# Antibody Fv variants modelled against an EthD domain-containing protein

The target was an EthD domain-containing protein from an uncultured Rubrobacteraceae bacterium.

Target sequence: MTKAMFTLYRRTDMSGDQFRDYWQNTHALIAVKMPGLKKYVQNHALATEEGEPPIAGIAEVYFDSVETMQDALSSPEGEAAIADLQNFTDAEKTTTVVVDEVEVV

Starting Fv, numbered sequentially along each chain: VH: EVQLVESGGGLVKPGGSLRLSCAASGFTIRTVRMSWVRQTPEKRLEWVATIGPTLGRSYFPDSVQGRFTISRDNAKNSLYLQMNSLRAEDTAVYYCAREEVDFFYFWLDSWGQGTTVTVSS VL: DIVMTQTPLSLSVTPGQPASISCKSSQSLNNSLLNKRRNWYLQKPGQSPQLLIYLISNRFSGVPDRFSGSGSGTDFTLKISRVEAEDVGVYYCLQYVHGQATFGGGTKVEIK

Computed backbone of the complex, before any changes:
């Protein structure tokens, strides 16, 4: 199974709670509409004694193949999901990686 | 070497139908994103159809939505554009094009030589 | 709908002189992942369009280094540092937005 990971940075004009709420309750509804999406996982960064971490979270999107992932992310639904990142993330800082997931345990 | 050869163009009256073909060689059409782009007499380029590789979803601009369909025949390694309810503004040279893809970025890296469609009464 | 405004409509350039062609989208995408979907094409007389620049600034295979691309926000630009006779034709920008490919209106480049 092919996975893309998106490293998300919180906008400086949003609190950590506003970021988490938007991601869970607004953005997620947009992201799950991507065609061929098999699994969508949100990894919410936990606050520490030092405050909100620089990376606010990591989104994971799962597809059957690289070709299916490319088709989905380049679709209108995929573009809408990527475009929506600017509504709660510093989208200029967003990084992406495509991985082959190996489950060790 | 990638080659795309369009055919099936011609003269047709408004309201008519026409089917364009694009024979592909040098790659397997099933595994790539393919598009049709037309060039009007005024030399404007207009995207008219795309078909994705694995999900087979088709995408169209509003100007042709509901009138055009795109398909492929993997056994013949060929792409098709079915054009129905043709209008004078559909008069153009129609190009078949392949999209090279990196992640979710794509660009039209190979174009055929085009086939001319003329819609006039 | 996104409107792509390509300027100028035509250029008449003395050989060896620079040229610059601009495209402006009607909407800004403040999103680094989406803003990279910008390409340039050249259609030489009697030929099909050919890819010159992809992802804003990458030269396609075989494209001379006198061609360069740049862009940010709503704007992206193609520059030719020294125009040569083989560079004549119509240049088109392309931006993929909202699941659709949108071309600029074209810029005709001639040698004079």
């Amino acid at each position: 199974m092919t996975k893309a990971m998106f490293t998300l940075y919180r906008r400086t004009d949003m609190s950590g709670d506003q970021f988490r709420d938007y991601w869970q309750n607004t953005h997620a509804l947009i992201a799950v509409k991507m065609p061929g999406l098999k699994k969508y996982v949100q990894n919410h960064a936990l606050a520490t004694e030092e405050g909100e971490p620089p990376i606010a979270g990591i989104a994971e999107v799962y597809f059957d193949s690289v070709e299916t992932m490319q088709d989905a992310l380049s679709s209108p639904e995929g573009e809408a999901a990527i475009a929506d990142l600017q509504n709660f993330t510093d989208a200029e800082k967003t990084t992406t990686v495509v991985v082959d997931e190996v489950e060790v345990v | 070497e990638v080659q795309l050869v369009e055919s099936g163009g011609g003269l047709v009256k408004p309201g008519g139908s026409l089917r364009l073909s694009c024979a592909a060689s040098g790659f397997t059409i099933r595994t790539v994103r393919m598009s049709w782009v037309r060039q009007t007499p005024e030399k404007r380029l207009e995207w008219v159809a795309t078909i994705g590789p694995t999900l087979g979803r088709s995408y169209f601009p509003d100007s042709v939505q509901g009138r055009f369909t795109i398909s492929r025949d993997n056994a013949k390694n060929s792409l098709y554009l079915q054009m129905n309810s043709l209008r004078a503004e559909d008069t153009a040279v129609y190009y078949c094009a392949r999209e090279e893809v990196d992640f979710f970025y794509f660009w039209l890296d190979s174009w055929g030589q085009g086939t001319t469609v003329t819609v006039s009464s | 709908d996104i409107v792509m405004t390509q300027t100028p409509l035509s250029l008449s350039v003395t050989p060896g002189q620079p040229a610059s062609i601009s495209c402006k989208s009607s909407q800004s995408l403040n999103n680094s992942l989406l803003n990279k979907r910008r390409n340039w094409y050249l259609q030489k007389p009697g030929q099909s369009p050919q890819l010159l620049i992809y992802l804003i600034s990458n030269r396609f295979s075989g494209v001379p280094d006198r061609f360069s691309g740049s862009g940010s926000g709503t704007d992206f630009t193609l520059k030719i540092s020294r125009v040569e006779a083989e560079d004549v034709g119509v240049y088109y920008c392309l931006q993929y937005v909202h699941g659709q490919a949108t071309f600029g209106g074209g810029t005709k480049v001639e040698i004079k």

All structures and binding effects described here were predicted by computation, and none was measured.

## 1. Light L33V

Light L33V, in CDR-L1, was predicted to be damaging relative to the starting design, the first template. Leucine had rested against target F6, I82, T94 and T96. The variant could not be placed reliably, so lost hydrophobic reach was only a possible explanation.

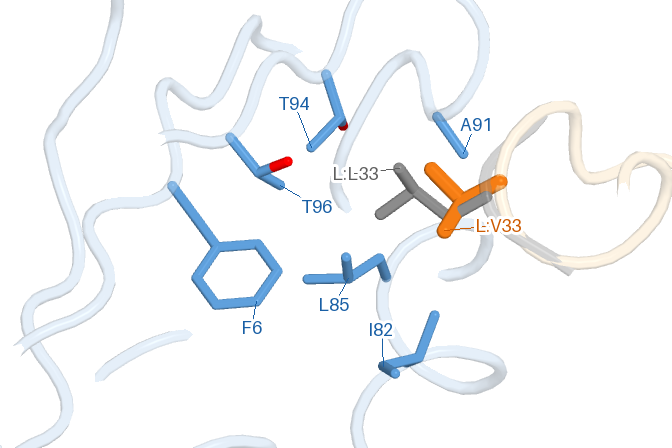
Light L33V with target F6, I82, T94 and T96; old side chains are gray, new ones orange and target residues blue. Throughout, dashed lines are the polar contacts of just the one model drawn; a bond that most other predictions lack is treated as absent in the text.

## 2. Heavy F104L

The CDR-H3 substitution heavy F104L was predicted to be tolerated but was not retained. Leucine kept phenylalanine's contact with target L73 and lost I82, suggesting that a smaller nonpolar group sufficed.

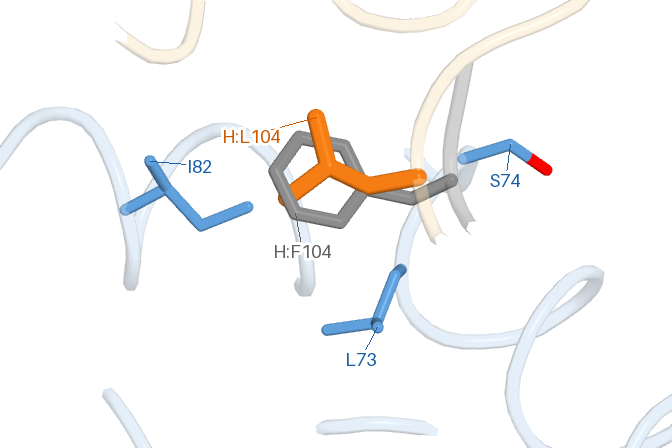
Heavy F104L with target L73, S74 and I82.

## 3. Light N30Q

Light N30Q, in CDR-L1, was predicted to be neutral, leaving the template unchanged. Asparagine had grazed target Q86, A91 and E92, and glutamine grazed only Q86, consistent with a peripheral position.

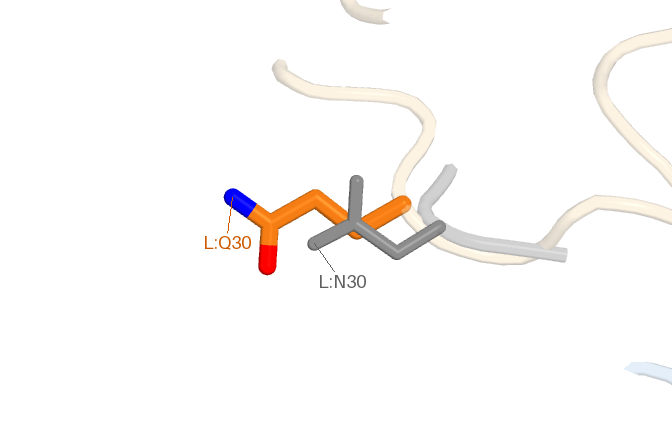
Light N30Q, with no target residue close enough to draw.

## 4. Heavy R57I

Modelling indicated that heavy R57I, in CDR-H2, was damaging. Isoleucine preserved the contact with target P35 but could not replace arginine's salt bridge to target E77, the likely source of the penalty.

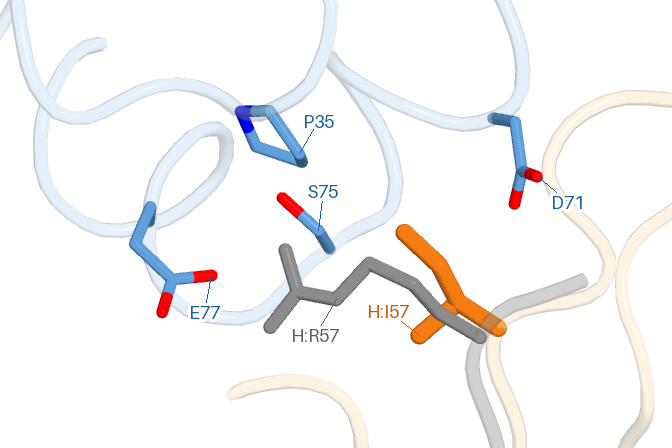
Heavy R57I with target P35, D71, S75 and E77.

## 5. Light R37K

Light R37K, in CDR-L1, was predicted to be severely damaging. Arginine had formed a salt bridge with target E79, whereas the variant yielded no trustworthy binding geometry. Positive charge alone appeared insufficient, perhaps because lysine lacks arginine's reach and broad hydrogen-bonding group.

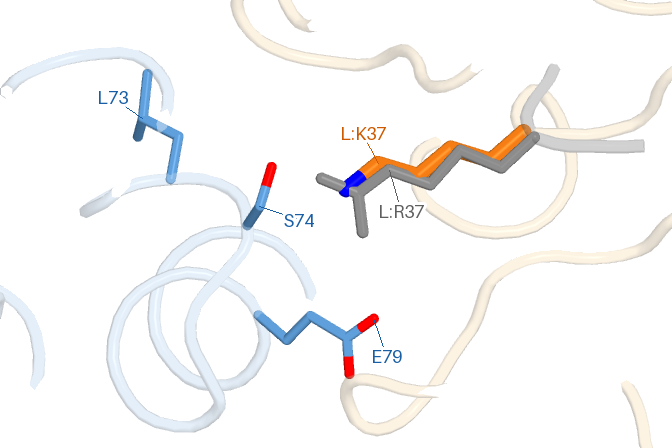
Light R37K with target L73, S74 and E79.

## 6. Light L34F

A damaging effect was predicted for light L34F in CDR-L1. Both side chains lay against target E79, I82 and A83, although heavy L55 lost contact with target T68. The local contacts did not explain the result.

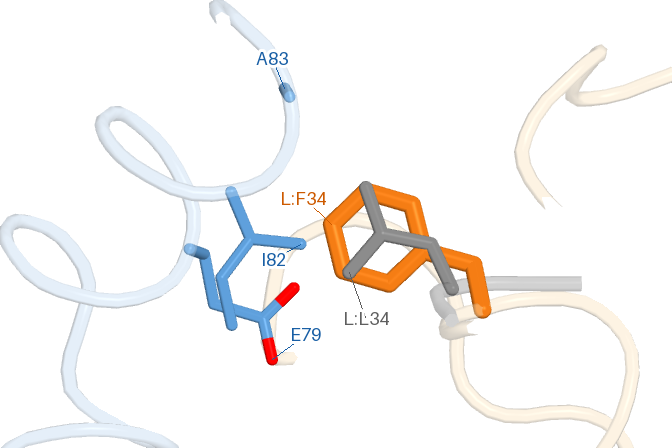
Light L34F with target E79, I82 and A83.

## 7. Light H98G

Light H98G, in CDR-L3, was predicted to be advantageous and became the template. The backbone hydrogen bond to target E79 persisted, and no new contact accounted for the gain. Histidine may have been a poor fit for this loop.

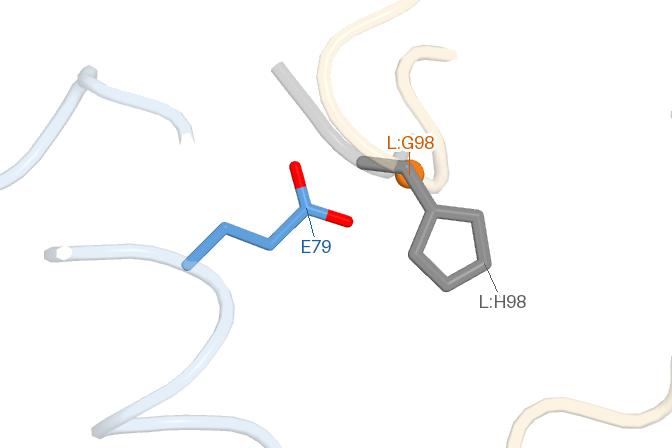
Light H98G with target E79.

## 8. Heavy L55P

On the new template, heavy L55P in CDR-H2 was predicted to be damaging. Leucine had touched target P35, T68 and D71 and made a backbone hydrogen bond to D71. Proline held no stable contact, and heavy T54 lost its hydrogen bonds to D71. Proline's rigid ring and missing amide hydrogen probably disrupted the loop.

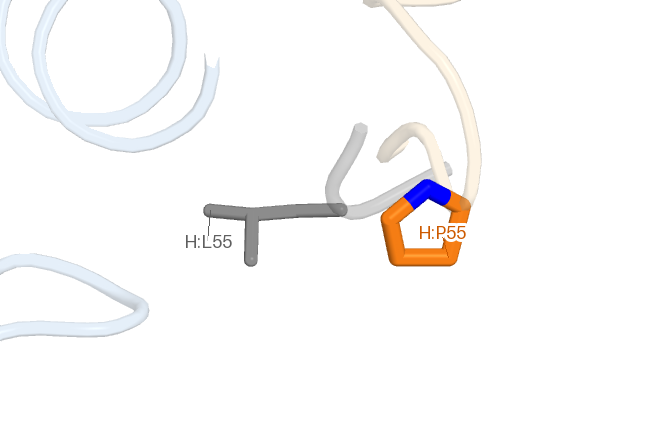
Heavy L55P, with the old binder laid onto the new pose.

## 9. Heavy F104Y

Heavy F104Y was predicted to be damaging. Tyrosine retained target L73 and I82 and additionally reached F6. Since leucine had been tolerated here, the cost plausibly came from placing a polar hydroxyl among hydrophobic residues.

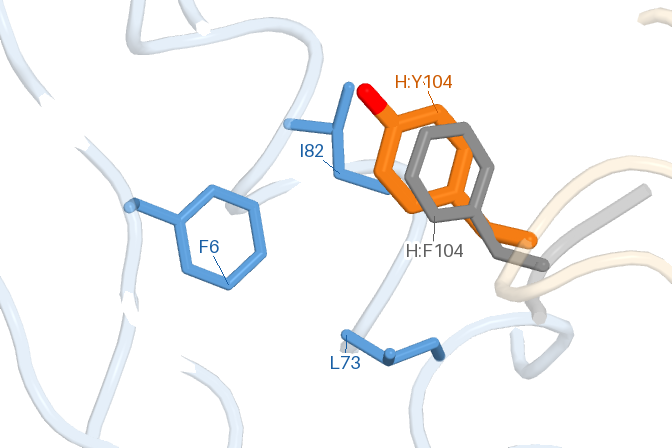
Heavy F104Y with target F6, L73 and I82.

## 10. Light R37T

The prediction for light R37T was a damaging effect. Short, uncharged threonine lost the salt bridge to target E79 and made no lasting contact, while heavy T54 lost a hydrogen bond to target D71. Together with the lysine variant, this suggested a specific need for arginine.

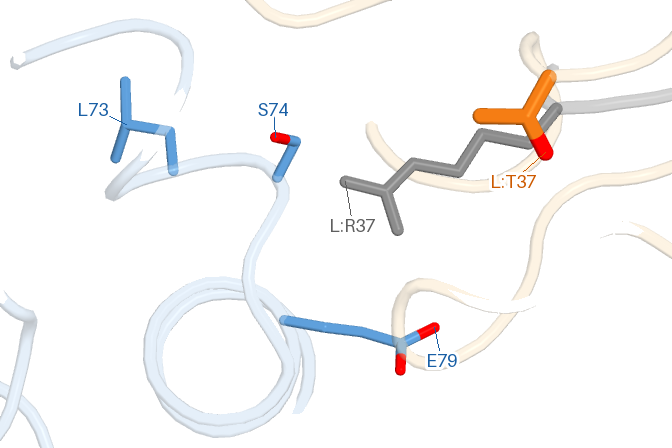
Light R37T with target L73, S74 and E79.

## 11. Heavy F103Y

Heavy F103Y, in CDR-H3, was predicted to be damaging. Phenylalanine had nestled among target A4, F6, M69, L73, T96 and V98. Tyrosine kept only M69 and V98 and shifted toward V66, while heavy F104 picked up target F6 and T96. This largely nonpolar site apparently accommodated the hydroxyl poorly.

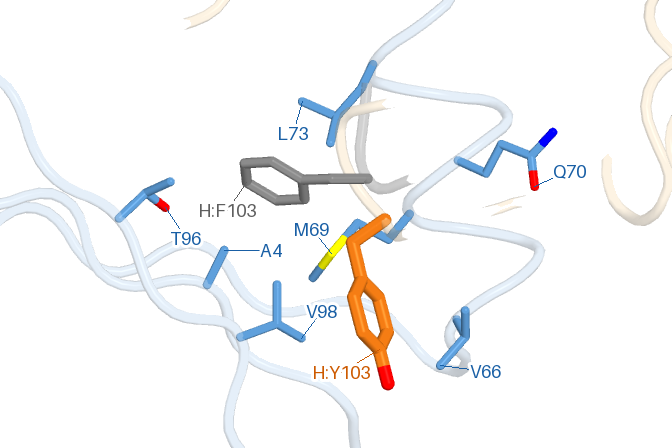
Heavy F103Y with target A4, V66, M69, Q70, L73, T96 and V98.

## 12. Heavy Y59N

In CDR-H2, heavy Y59N was computed to be damaging. Tyrosine had covered target S75 and P76, whereas asparagine made no persistent contact. Heavy T54 and L55 also lost their hydrogen bonds to target D71, suggesting that the ring helped seat the loop.

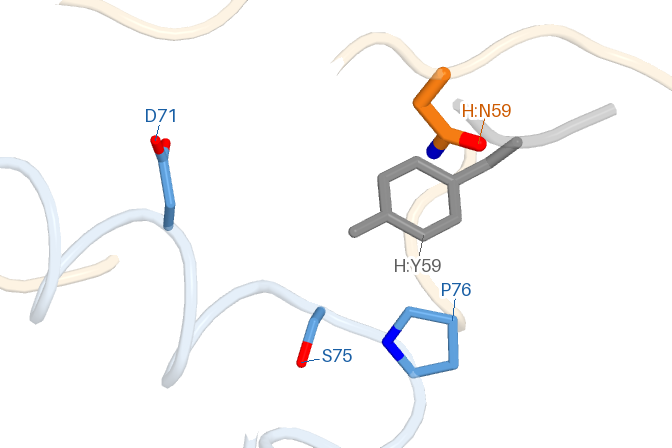
Heavy Y59N with target D71, S75 and P76.

## 13. Heavy P53R

Heavy P53R, in CDR-H2, was predicted to be advantageous and joined light H98G in the template. Proline had simply leaned on target D71. Arginine formed a salt bridge with D71, hydrogen-bonded to Q70 and contacted E67, probably complementing this acidic helix. Heavy F103 gained a backbone hydrogen bond to target Q70, although heavy R33 and L55 lost hydrogen bonds to target S74 and D71, respectively.

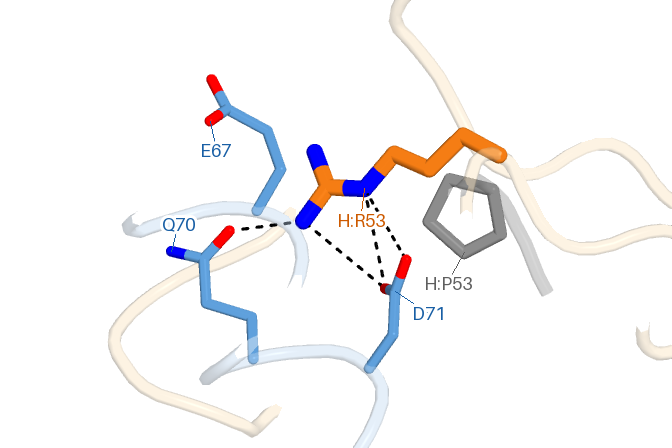
Heavy P53R with target E67, Q70 and D71.

## 14. Heavy T54L

Severe damage was predicted for heavy T54L in CDR-H2. Threonine had contacted target E67 and T68 and bonded to D71 through both backbone and side chain. Leucine kept the backbone bond but lay against target P35 and D71 instead. The lost hydroxyl and added bulk were both plausible causes.

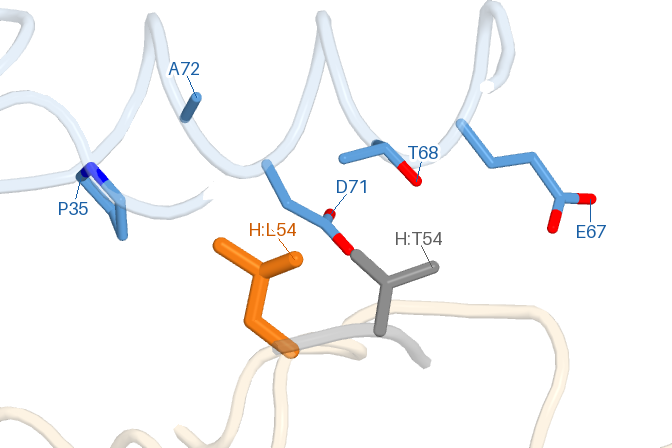
Heavy T54L with target P35, E67, T68, D71 and A72.

## 15. Light N30V

Light N30V was predicted to be tolerated and was not carried forward. Valine, like asparagine, only brushed target Q86. Although some contacts shifted elsewhere, the position again seemed to contribute little.

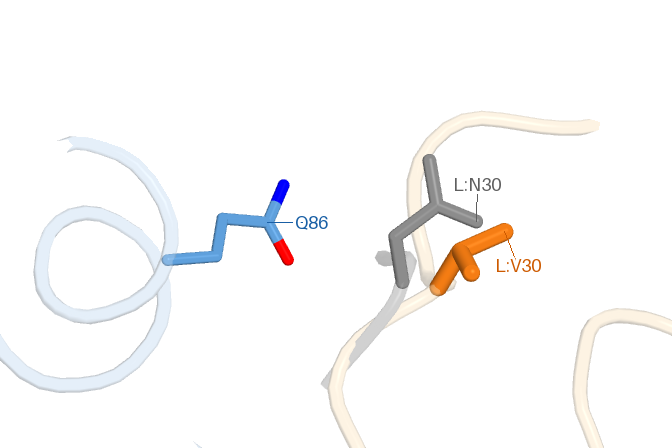
Light N30V with target Q86.

## 16. Heavy R33H

Heavy R33H, in CDR-H1, was predicted to be strongly damaging. Arginine had only skimmed target S74 in this template, and histidine touched D71 instead. Heavy F103 and F104 lost interactions with target Q70, but the tolerated light N30V shared those losses, so the contacts left the penalty unexplained.

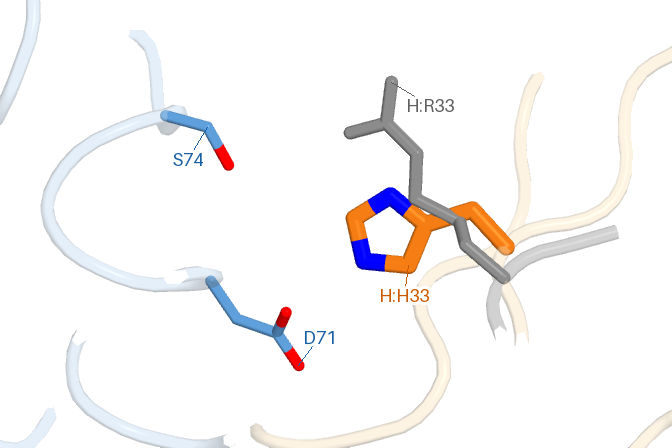
Heavy R33H with target D71 and S74.

## 17. Light G98M

Light G98M was modelled as tolerated, and glycine was retained. Methionine preserved the backbone hydrogen bond to target E79 and added contacts with P76, E79 and A80, without net predicted benefit. The earlier gain therefore seemed to reflect removal of histidine more than a need for small size.

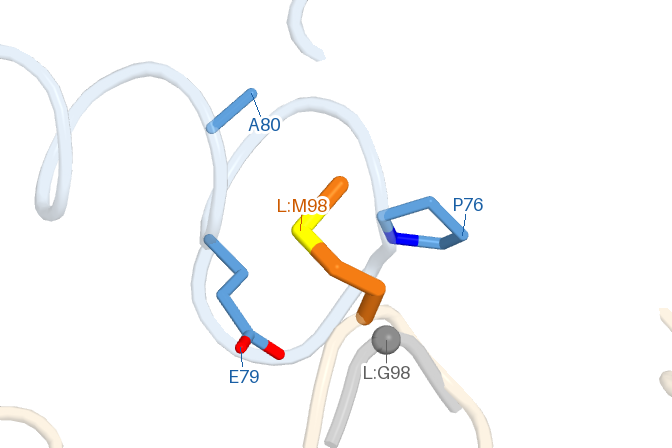
Light G98M with target P76, E79 and A80.

## 18. Heavy V101L

In CDR-H3, heavy V101L was predicted to be severely damaging. Valine had sat against target Q70, whereas leucine made only glancing contact with Q70 and D71. Changes elsewhere resembled those of light N30V, so the compact, β-branched valine may have mattered through local fit or loop shape.

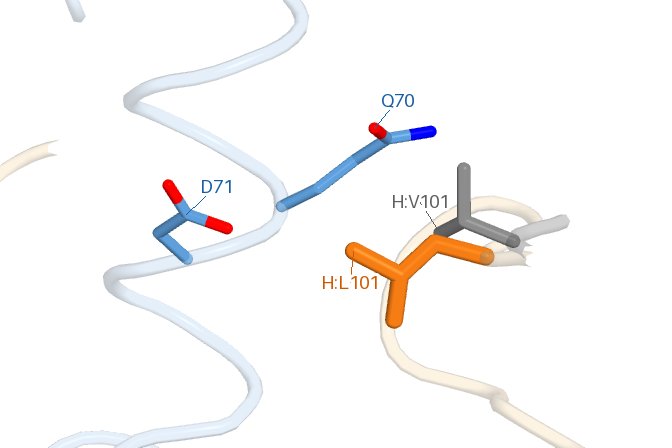
Heavy V101L with target Q70 and D71.

## Resulting design and target preferences

The best design combined light H98G and heavy P53R. It was predicted to be far better than the start, with moderate confidence in the modelled interface.

Final sequence: VH: EVQLVESGGGLVKPGGSLRLSCAASGFTIRTVRMSWVRQTPEKRLEWVATIGRTLGRSYFPDSVQGRFTISRDNAKNSLYLQMNSLRAEDTAVYYCAREEVDFFYFWLDSWGQGTTVTVSS VL: DIVMTQTPLSLSVTPGQPASISCKSSQSLNNSLLNKRRNWYLQKPGQSPQLLIYLISNRFSGVPDRFSGSGSGTDFTLKISRVEAEDVGVYYCLQYVGGQATFGGGTKVEIK

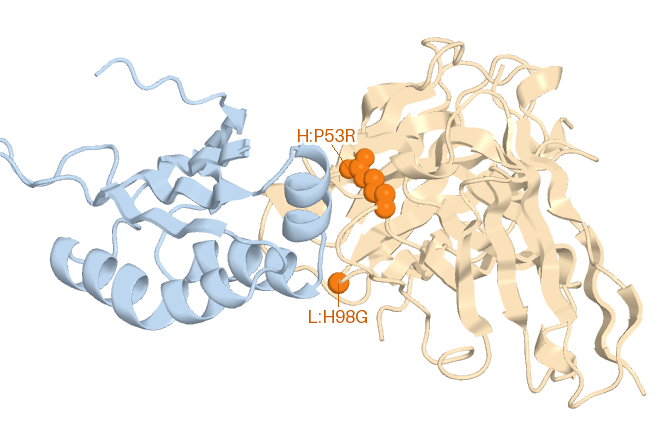
The whole final complex, with the target pale blue, the binder pale orange and side chains differing from the start as orange spheres.

The predictions favored arginines facing the target's acidic residues: heavy R53 at D71, heavy R57 at E77 and light R37 at E79, where even lysine was disfavored. The hydrophobic surface around target M69, L73, I82 and V98 favored phenylalanine at heavy 103, phenylalanine or leucine at heavy 104, and leucine at light 33 and 34. Near target Q70 and D71, the preferred residues were the small hydrogen-bonding heavy T54, nonpolar heavy L55 and compact heavy V101, with aromatic heavy Y59 covering target P76. Heavy R33 was also favored, for unclear reasons.

Light 30 was permissive, and light 98 accepted glycine or methionine while its backbone engaged target E79. The predictions argued against histidine at light 98 or heavy 33, tyrosine at heavy 103 or 104, proline at heavy 55, shortening light L33, and enlarging heavy T54, heavy V101 or light L34.